Reshaping a minibinder against an antibiotic biosynthesis monooxygenase

The target, an antibiotic biosynthesis monooxygenase from a Gemmatimonadaceae bacterium, or possibly one domain of it: MIVVVSRFRVANGMEESVRRAFIERPHRVDRAPGFLGVEALTDREDPTIFYLVTRWTDVESFEEWYGSDEHQRSHALIPDGLKLDAGWTAVRYLLPVDSEGHEEELP

The starting 87-residue binder: SRSEREREILGTLYFLLENFAGIDPGSPDYEEEKEAYREAVEELLEEIIRSEEGERNPFLAKHARVALRAIEEGPEAARELLRRISQ

This is the structural model for those sequences.
């Protein structure tokens, strides 16, 4: 399993529009091969900071989704006029603490 | 295959390009936004240059420099670069 976290920050007061867009999203990624889940989060102290957390069976599944037409179509849902603070942009590839090939039946 | 840090660097670079590709060049703060994206990619390039990943894979710095050129040219150039990468 791999977790891909995308962090970004809204710069122009449109954070409520972005939050609404995530709530109303068409769930296209939910059908992607290897997709396990998505969660959109805001920072508790600064609601302009967003984390998009996605979970995949493997890196290949995420990268196939990322390069797909379905991912490209999801960009049409970005609110018009959105401005981001470029310096807050980051992508992280994370592993669950038990993902590194331990073949244990029980913890 | 790529290390996990190499994927993070490229993922961050492409996310920056996608965000820049979506801005309106007719907007009154376009030049300020463009400069912010240039600075973010330049910071990433400096990180690449100092990193073990950058020494092991010299194409990381090349990708960052190509992205900088696309930002200089504008959002349409960034969209075109992203299309080529996704093929």
């Amino acid at each position: 399993m791999i977790v891909v976290v995308s962090r970004f920050r809204v710069a122009n007061g449109m954070e409520e529009s972005v939050r609404r867009a995530f709530i109303e999203r068409p769930h296209r990624v939910d059908r992607a091969p290897g997709f396990l889940g998505v969660e959109a989060l805001t920072d508790r102290e600064d609601p302009t900071i967003f984390y998009l957390v996605t979970r995949w069976t493997d890196v290949e599944s995420f990268e196939e989704w990322y390069g797909s037409d379905e991912h490209q179509r999801s960009h049409a849902l970005i609110p018009d006029g959105l401005k981001l603070d470029a310096g807050w942009t980051a992508v992280r590839y994370l592993l669950p603490v038990d993902s590194e090939g331990h073949e244990e039946e029980l913890p | 295959s790529r290390s996990e840090r190499e994927r993070e660097i490229l993922g961050t670079l492409y996310f920056l390009l996608e965000n820049f590709a979506g801005i309106d060049p007719g907007s009154p703060d376009y030049e300020e936004e463009k400069e912010a994206y240039r600075e973010a990619v330049e910071e990433l390039l400096e990180e690449i240059i100092r990193s073990e990943e950058g020494e092991r894979n010299p194409f990381l710095a090349k990708h960052a420099r190509v992205a900088l050129r696309a930002i200089e040219e504008g959002p349409e150039a960034a969209r075109e670069l992203l299309r080529r990468i996704s093929q």

The site spanned the target's strands around Ser6 and Val91 to Tyr93, its helical stretch from Val59 to Ala76, and the segment from Lys83 to Thr89. The binder's first helix ran across it, while the second lay beside target Lys83 and Ala86.

All structures were modelled, and every binding outcome is a prediction drawn from them rather than a measurement. Each step applied several swaps to the reference, the best design so far.

Step 1 made E4W, E8V and G11I, and predicted affinity rose. Binder Trp4 reached target Ile2 and Val59 as well as Tyr93, and Ile11 met Phe62, Tyr66, Val91 and Tyr93, where glycine had offered almost nothing. This added nonpolar contact may have outweighed the hydrogen bonds to the target backbone lost at binder positions 8 and 12. The variant became the reference.

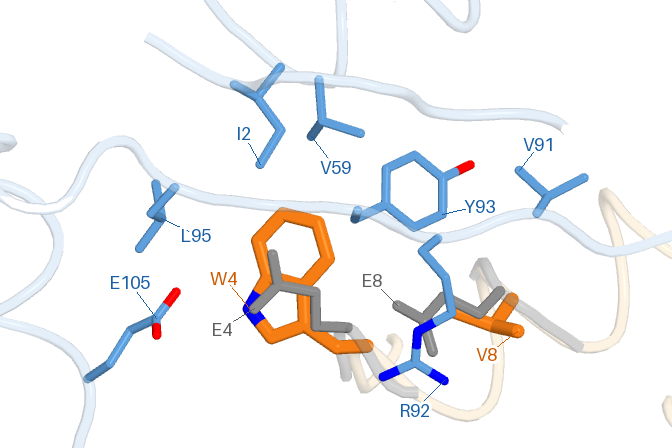
E4W and E8V near target Ile2, Val59, Arg92 and Tyr93, with old side chains gray, new ones orange and target residues blue. In every panel, a dashed line is a polar contact in that particular model; some don't hold up in repeat predictions, and the text doesn't count them.

Step 2, with W4I, F15T and Y37F, was predicted to be very damaging. Binder Ile4 retained only target Tyr93. Thr15 hydrogen-bonded to target Tyr66 but gave up the phenylalanine's contacts with Ser6 and Val91, while Phe37 still met target Ala86. The new polar bonds apparently could not replace the lost ring contacts.

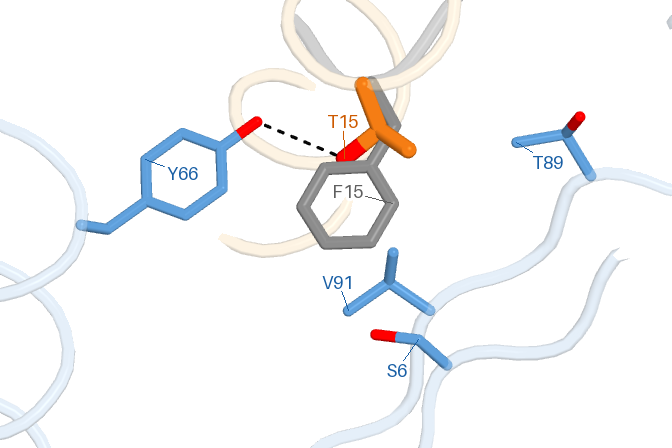
F15T among target Ser6, Tyr66, Thr89 and Val91.

In step 3, W4L and Y14R sent predicted affinity sharply down. Binder Leu4 held target Val59 but not Ile2 or Tyr93, and Leu16 left target Ala86, although Arg14 stayed against Tyr66. Thinner coverage of the site may have been responsible.

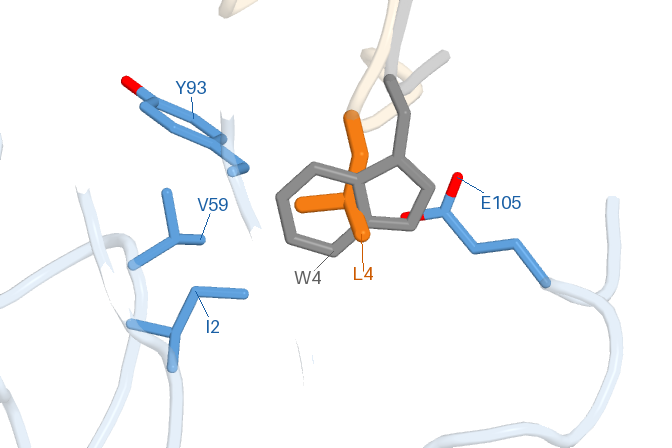
W4L beside target Ile2, Val59 and Tyr93.

Step 4 combined V8E, I11A, Y14R and S86A, which were predicted to be advantageous. Binder Glu8 formed a salt bridge with target Arg92 and regained its hydrogen bond to the Tyr93 backbone. Ala11 covered less than isoleucine, but its backbone bonded to target Tyr66. Binder Thr12 recovered its bond to the Val91 backbone and Phe15 reached target Phe8, suggesting that the helix sat better against the strands. Arg14 remained on Tyr66, and the binder's own Ala86 only grazed the target. All four swaps were kept.

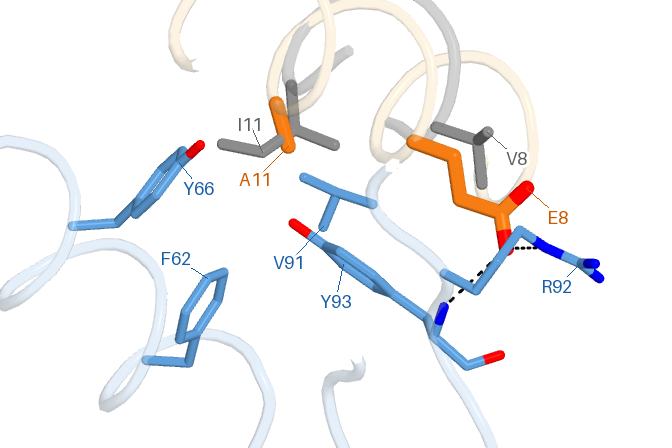
I11A and V8E near target Tyr66, Val91, Arg92 and Tyr93.

F15H, L16Y and Y37F followed in step 5, and predicted affinity fell steeply. The variant could not be placed reliably on the target. In the reference, binder Phe15 lay against target Ser6, Phe8, Thr89 and Val91, with Leu16 on Ala86 and Thr89. A more polar ring and a bulkier neighbour may have disrupted that fit.

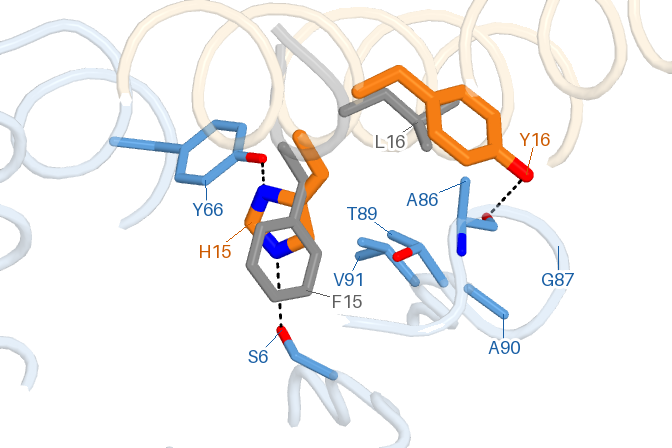
F15H and L16Y near target Ser6, Ala86, Thr89 and Val91.

Step 6 tried T12L, F15D and R83W, a set predicted to be severely damaging. Again no dependable binding arrangement emerged. Leucine lacked the hydroxyl that binder Thr12 could offer the target's Val91 backbone, and aspartate brought charge to a largely nonpolar spot. Binder Arg83 had made no lasting contact.

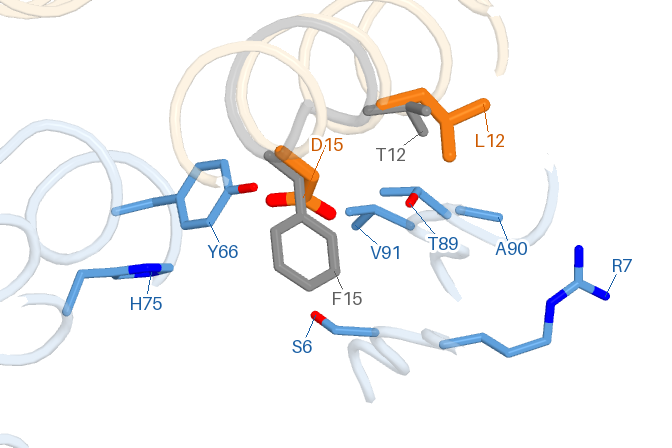
F15D and T12L, laid onto the reference pose, near target Ser6, Thr89, Ala90 and Val91.

With R7E, A11S and F15D in step 7, predicted affinity dropped heavily, and the binder's placement was uncertain. Besides replacing Phe15 again, the variant turned binder Arg7, the salt-bridge partner of target Glu63, into a like charge. It also put a hydroxyl where Ala11 had met target Tyr66 and Val91. Any of these could have hurt.

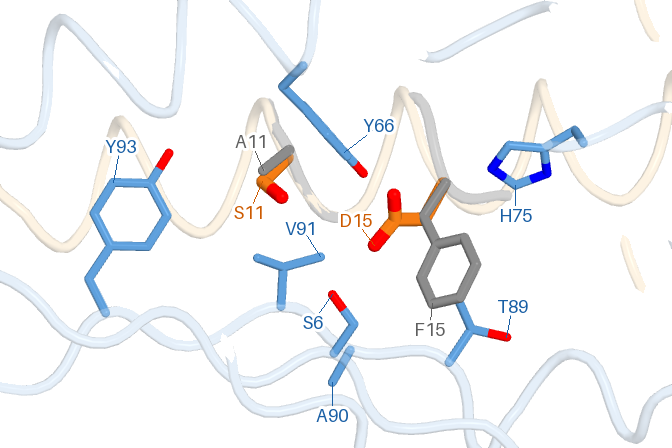
F15D and A11S, laid onto the reference pose, near target Ser6, Tyr66, Thr89 and Val91.

Step 8 paired R14A with E33I and was predicted to be strongly damaging. Binder Ala14 scarcely reached target Tyr66, which the long arginine had covered. Ile33 still touched target Lys83 but could not form the glutamate's salt bridge. Both losses plausibly counted.

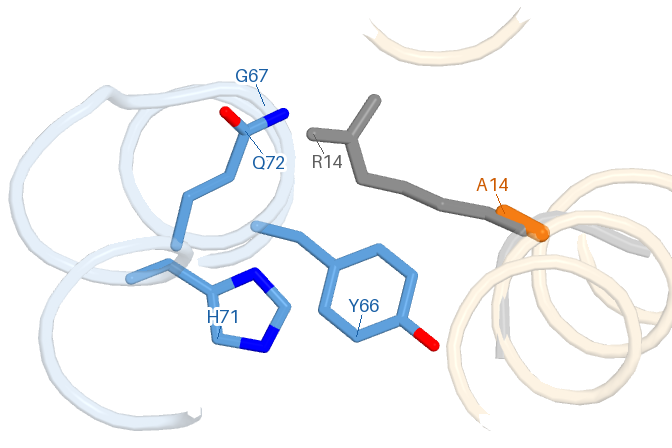
R14A beside target Tyr66 and Gly67.

W4F, R14F, F15Y and L16F made up step 9, which brought a large fall in predicted affinity. Binder Phe4 added target Leu95, but Phe14 largely missed Tyr66, Tyr15 lost Ser6 and Phe8, and Phe16 lost Ala86. The salt bridge from binder Glu33 to target Lys83 also disappeared. Aromatic character alone seemed insufficient to preserve the fit.

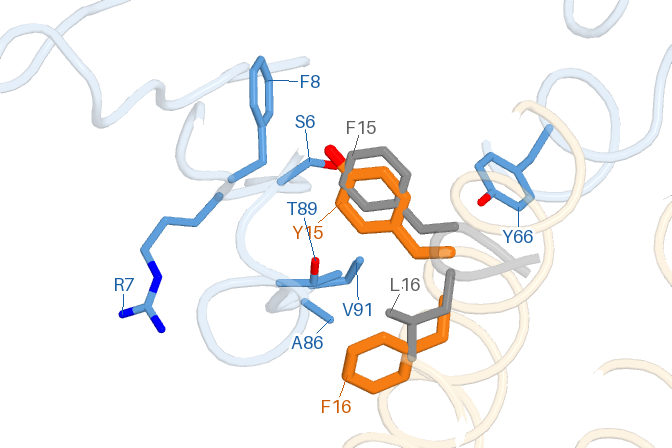
F15Y and L16F near target Ser6, Phe8, Ala86 and Thr89.

Step 10 introduced W4L, E18M and G22E, and predicted affinity rose. Binder Leu4 lay against target Val59, Tyr93 and Leu95. Met18 traded the glutamate's hydrogen bonds to target His71 and His75 for packing against both, which suited its flexible, nonpolar chain, and Glu22 brushed His75 and Ala76. This became the reference. Since W4L had also appeared in step 3, its value probably depended on the accompanying residues.

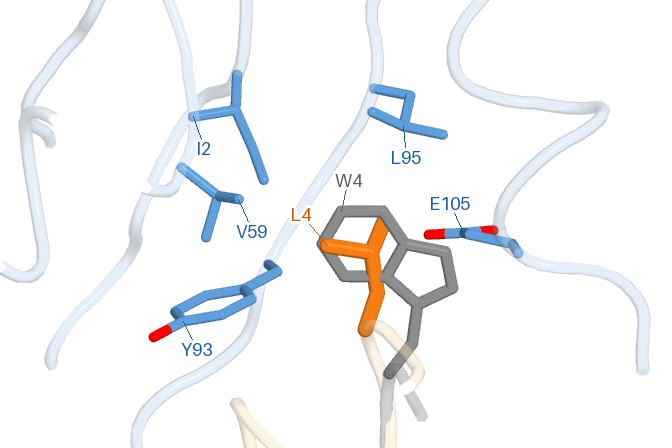
W4L among target Ile2, Val59, Tyr93 and Leu95.

R2M and E8D, in step 11, were predicted to be advantageous. Binder position 2 had no persistent target contact before or after. The shorter Asp8 stopped packing against target Tyr93 but kept the bond to its backbone and the Arg92 salt bridge. Binder Arg14 gained target Gly67, while a few other contacts lapsed. The contacts did not clearly explain the gain, but both swaps were carried forward.

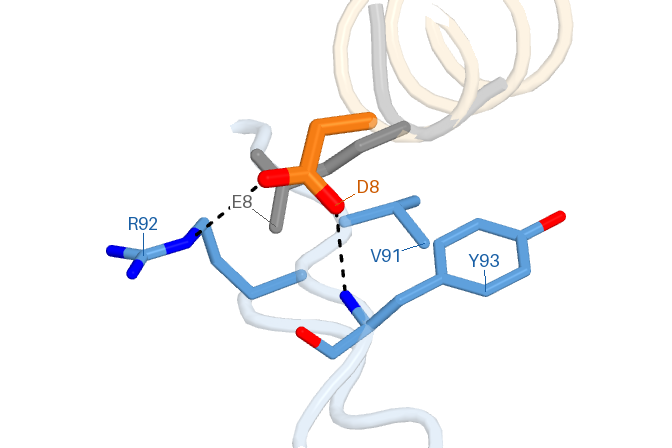
E8D beside target Arg92 and Tyr93.

Predicted affinity fell far in step 12, which made L16Y and E33D. Binder Tyr16 bonded to the backbone of target Thr89 but lost the leucine's contact with Ala86. Asp33 formed a salt bridge to target Lys83 that this reference lacked. Those polar gains did not rescue the variant, perhaps because a ring fitted poorly at position 16.

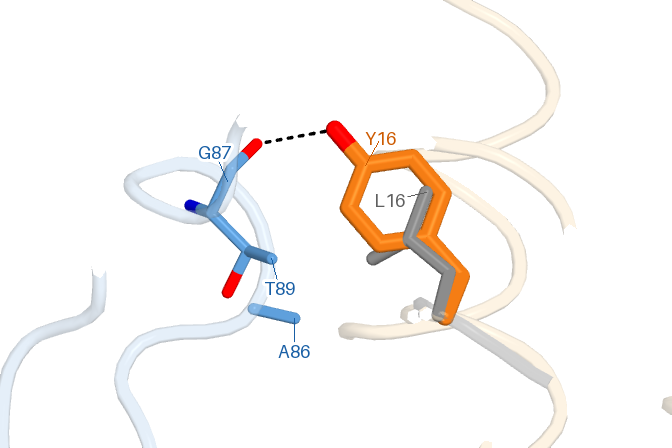
L16Y near target Ala86, Gly87 and Thr89.

Step 13 removed three negative charges through D8N, D29N and E33L, and was predicted to be highly damaging. Binder Asn8 kept the bond to the target's Tyr93 backbone but lost the Arg92 salt bridge. Positions 29 and 33 stayed near target Lys83, now uncharged. Weaker attraction to these basic residues was a likely cause.

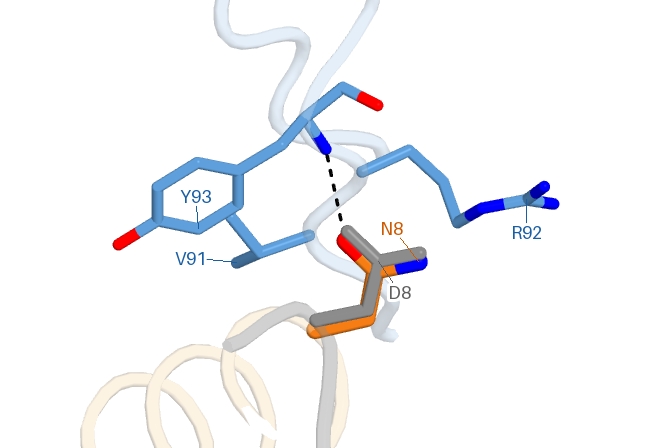
D8N beside target Arg92 and Tyr93.

Under L4M, R7Q and A40L in step 14, predicted affinity declined steeply. Binder Met4 lost target Ile2, and Gln7 lost both Val59 and the Glu63 salt bridge. Leu40 added target Gly87, but binder Leu16 came off target Ala86, possibly crowded by the larger residue.

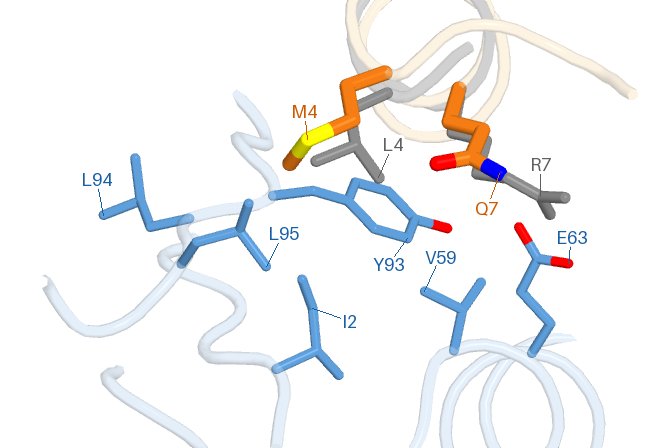
L4M and R7Q near target Ile2, Val59, Glu63 and Tyr93.

Step 15, comprising D8E, E22L and E33L, was predicted to be damaging. Binder Glu8 kept the aspartate's polar bonds and regained packing with target Tyr93, while Leu22 shifted from target Ala76 to His75 and Ile78. The contacts offered no clear explanation, though Leu33 again removed the negative charge beside target Lys83.

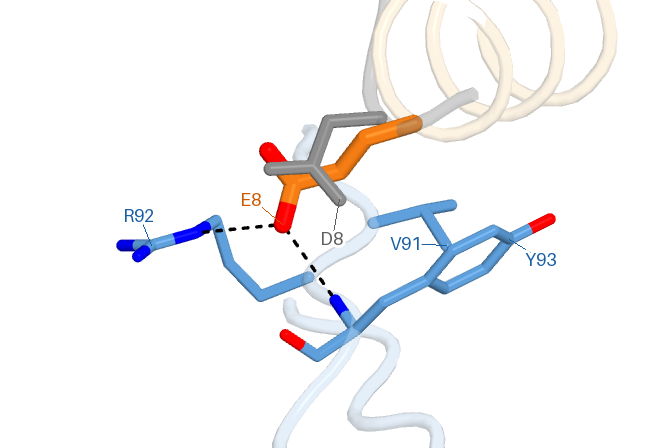
D8E beside target Arg92 and Tyr93.

Step 16 made T12G, L16F and A40W, and predicted affinity fell greatly. No trustworthy complex was obtained. Glycine removed the binder's Thr12 side chain from beside target Ala90 and Val91 and may have loosened the helix, while two large rings replaced residues that had fitted against target Ala86.

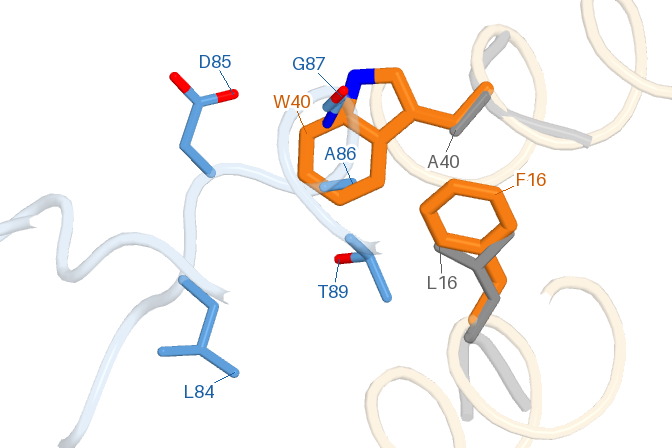
A40W and L16F, laid onto the reference pose, near target Ala86, Gly87 and Thr89.

The best design was the one from step 11, with a confidently modelled interface and predicted binding far better than the start's. Its net swaps were R2M, E4L, E8D, G11A, Y14R, E18M, G22E and S86A.

Its sequence: SMSLRERDILATLRFLLMNFAEIDPGSPDYEEEKEAYREAVEELLEEIIRSEEGERNPFLAKHARVALRAIEEGPEAARELLRRIAQ

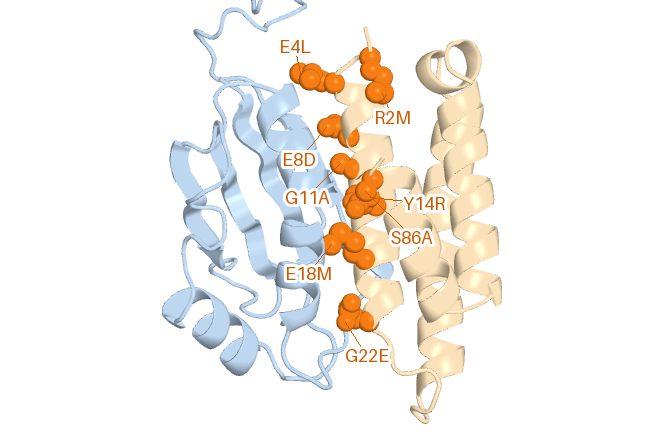
The final complex, with the target pale blue, the binder pale orange and side chains that differ from the start as orange spheres.

Because no swap was tested alone, the lessons rest on combinations. The predictions favored a first helix centred on binder Phe15, set against target Ser6, Phe8, Thr89 and Val91, with a small Ala11 nearby, Thr12 bonding to the Val91 backbone and Leu16 covering Ala86 and Thr89. They also favored a nonpolar residue at binder position 4 by target Tyr93 (leucine or tryptophan, depending on context), a long Arg14 over Tyr66, and Met18 against His71 and His75.

Around that core, the preferred charges complemented the target: binder Arg7 opposite Glu63, aspartate or glutamate at position 8 opposite Arg92, and Glu33 near Lys83. The predictions argued against replacing Phe15, even with tyrosine, against rings at position 16, against enlarging Ala40 and against removing those charges. Extra hydrogen bonds did not appear to compensate for a disturbed core.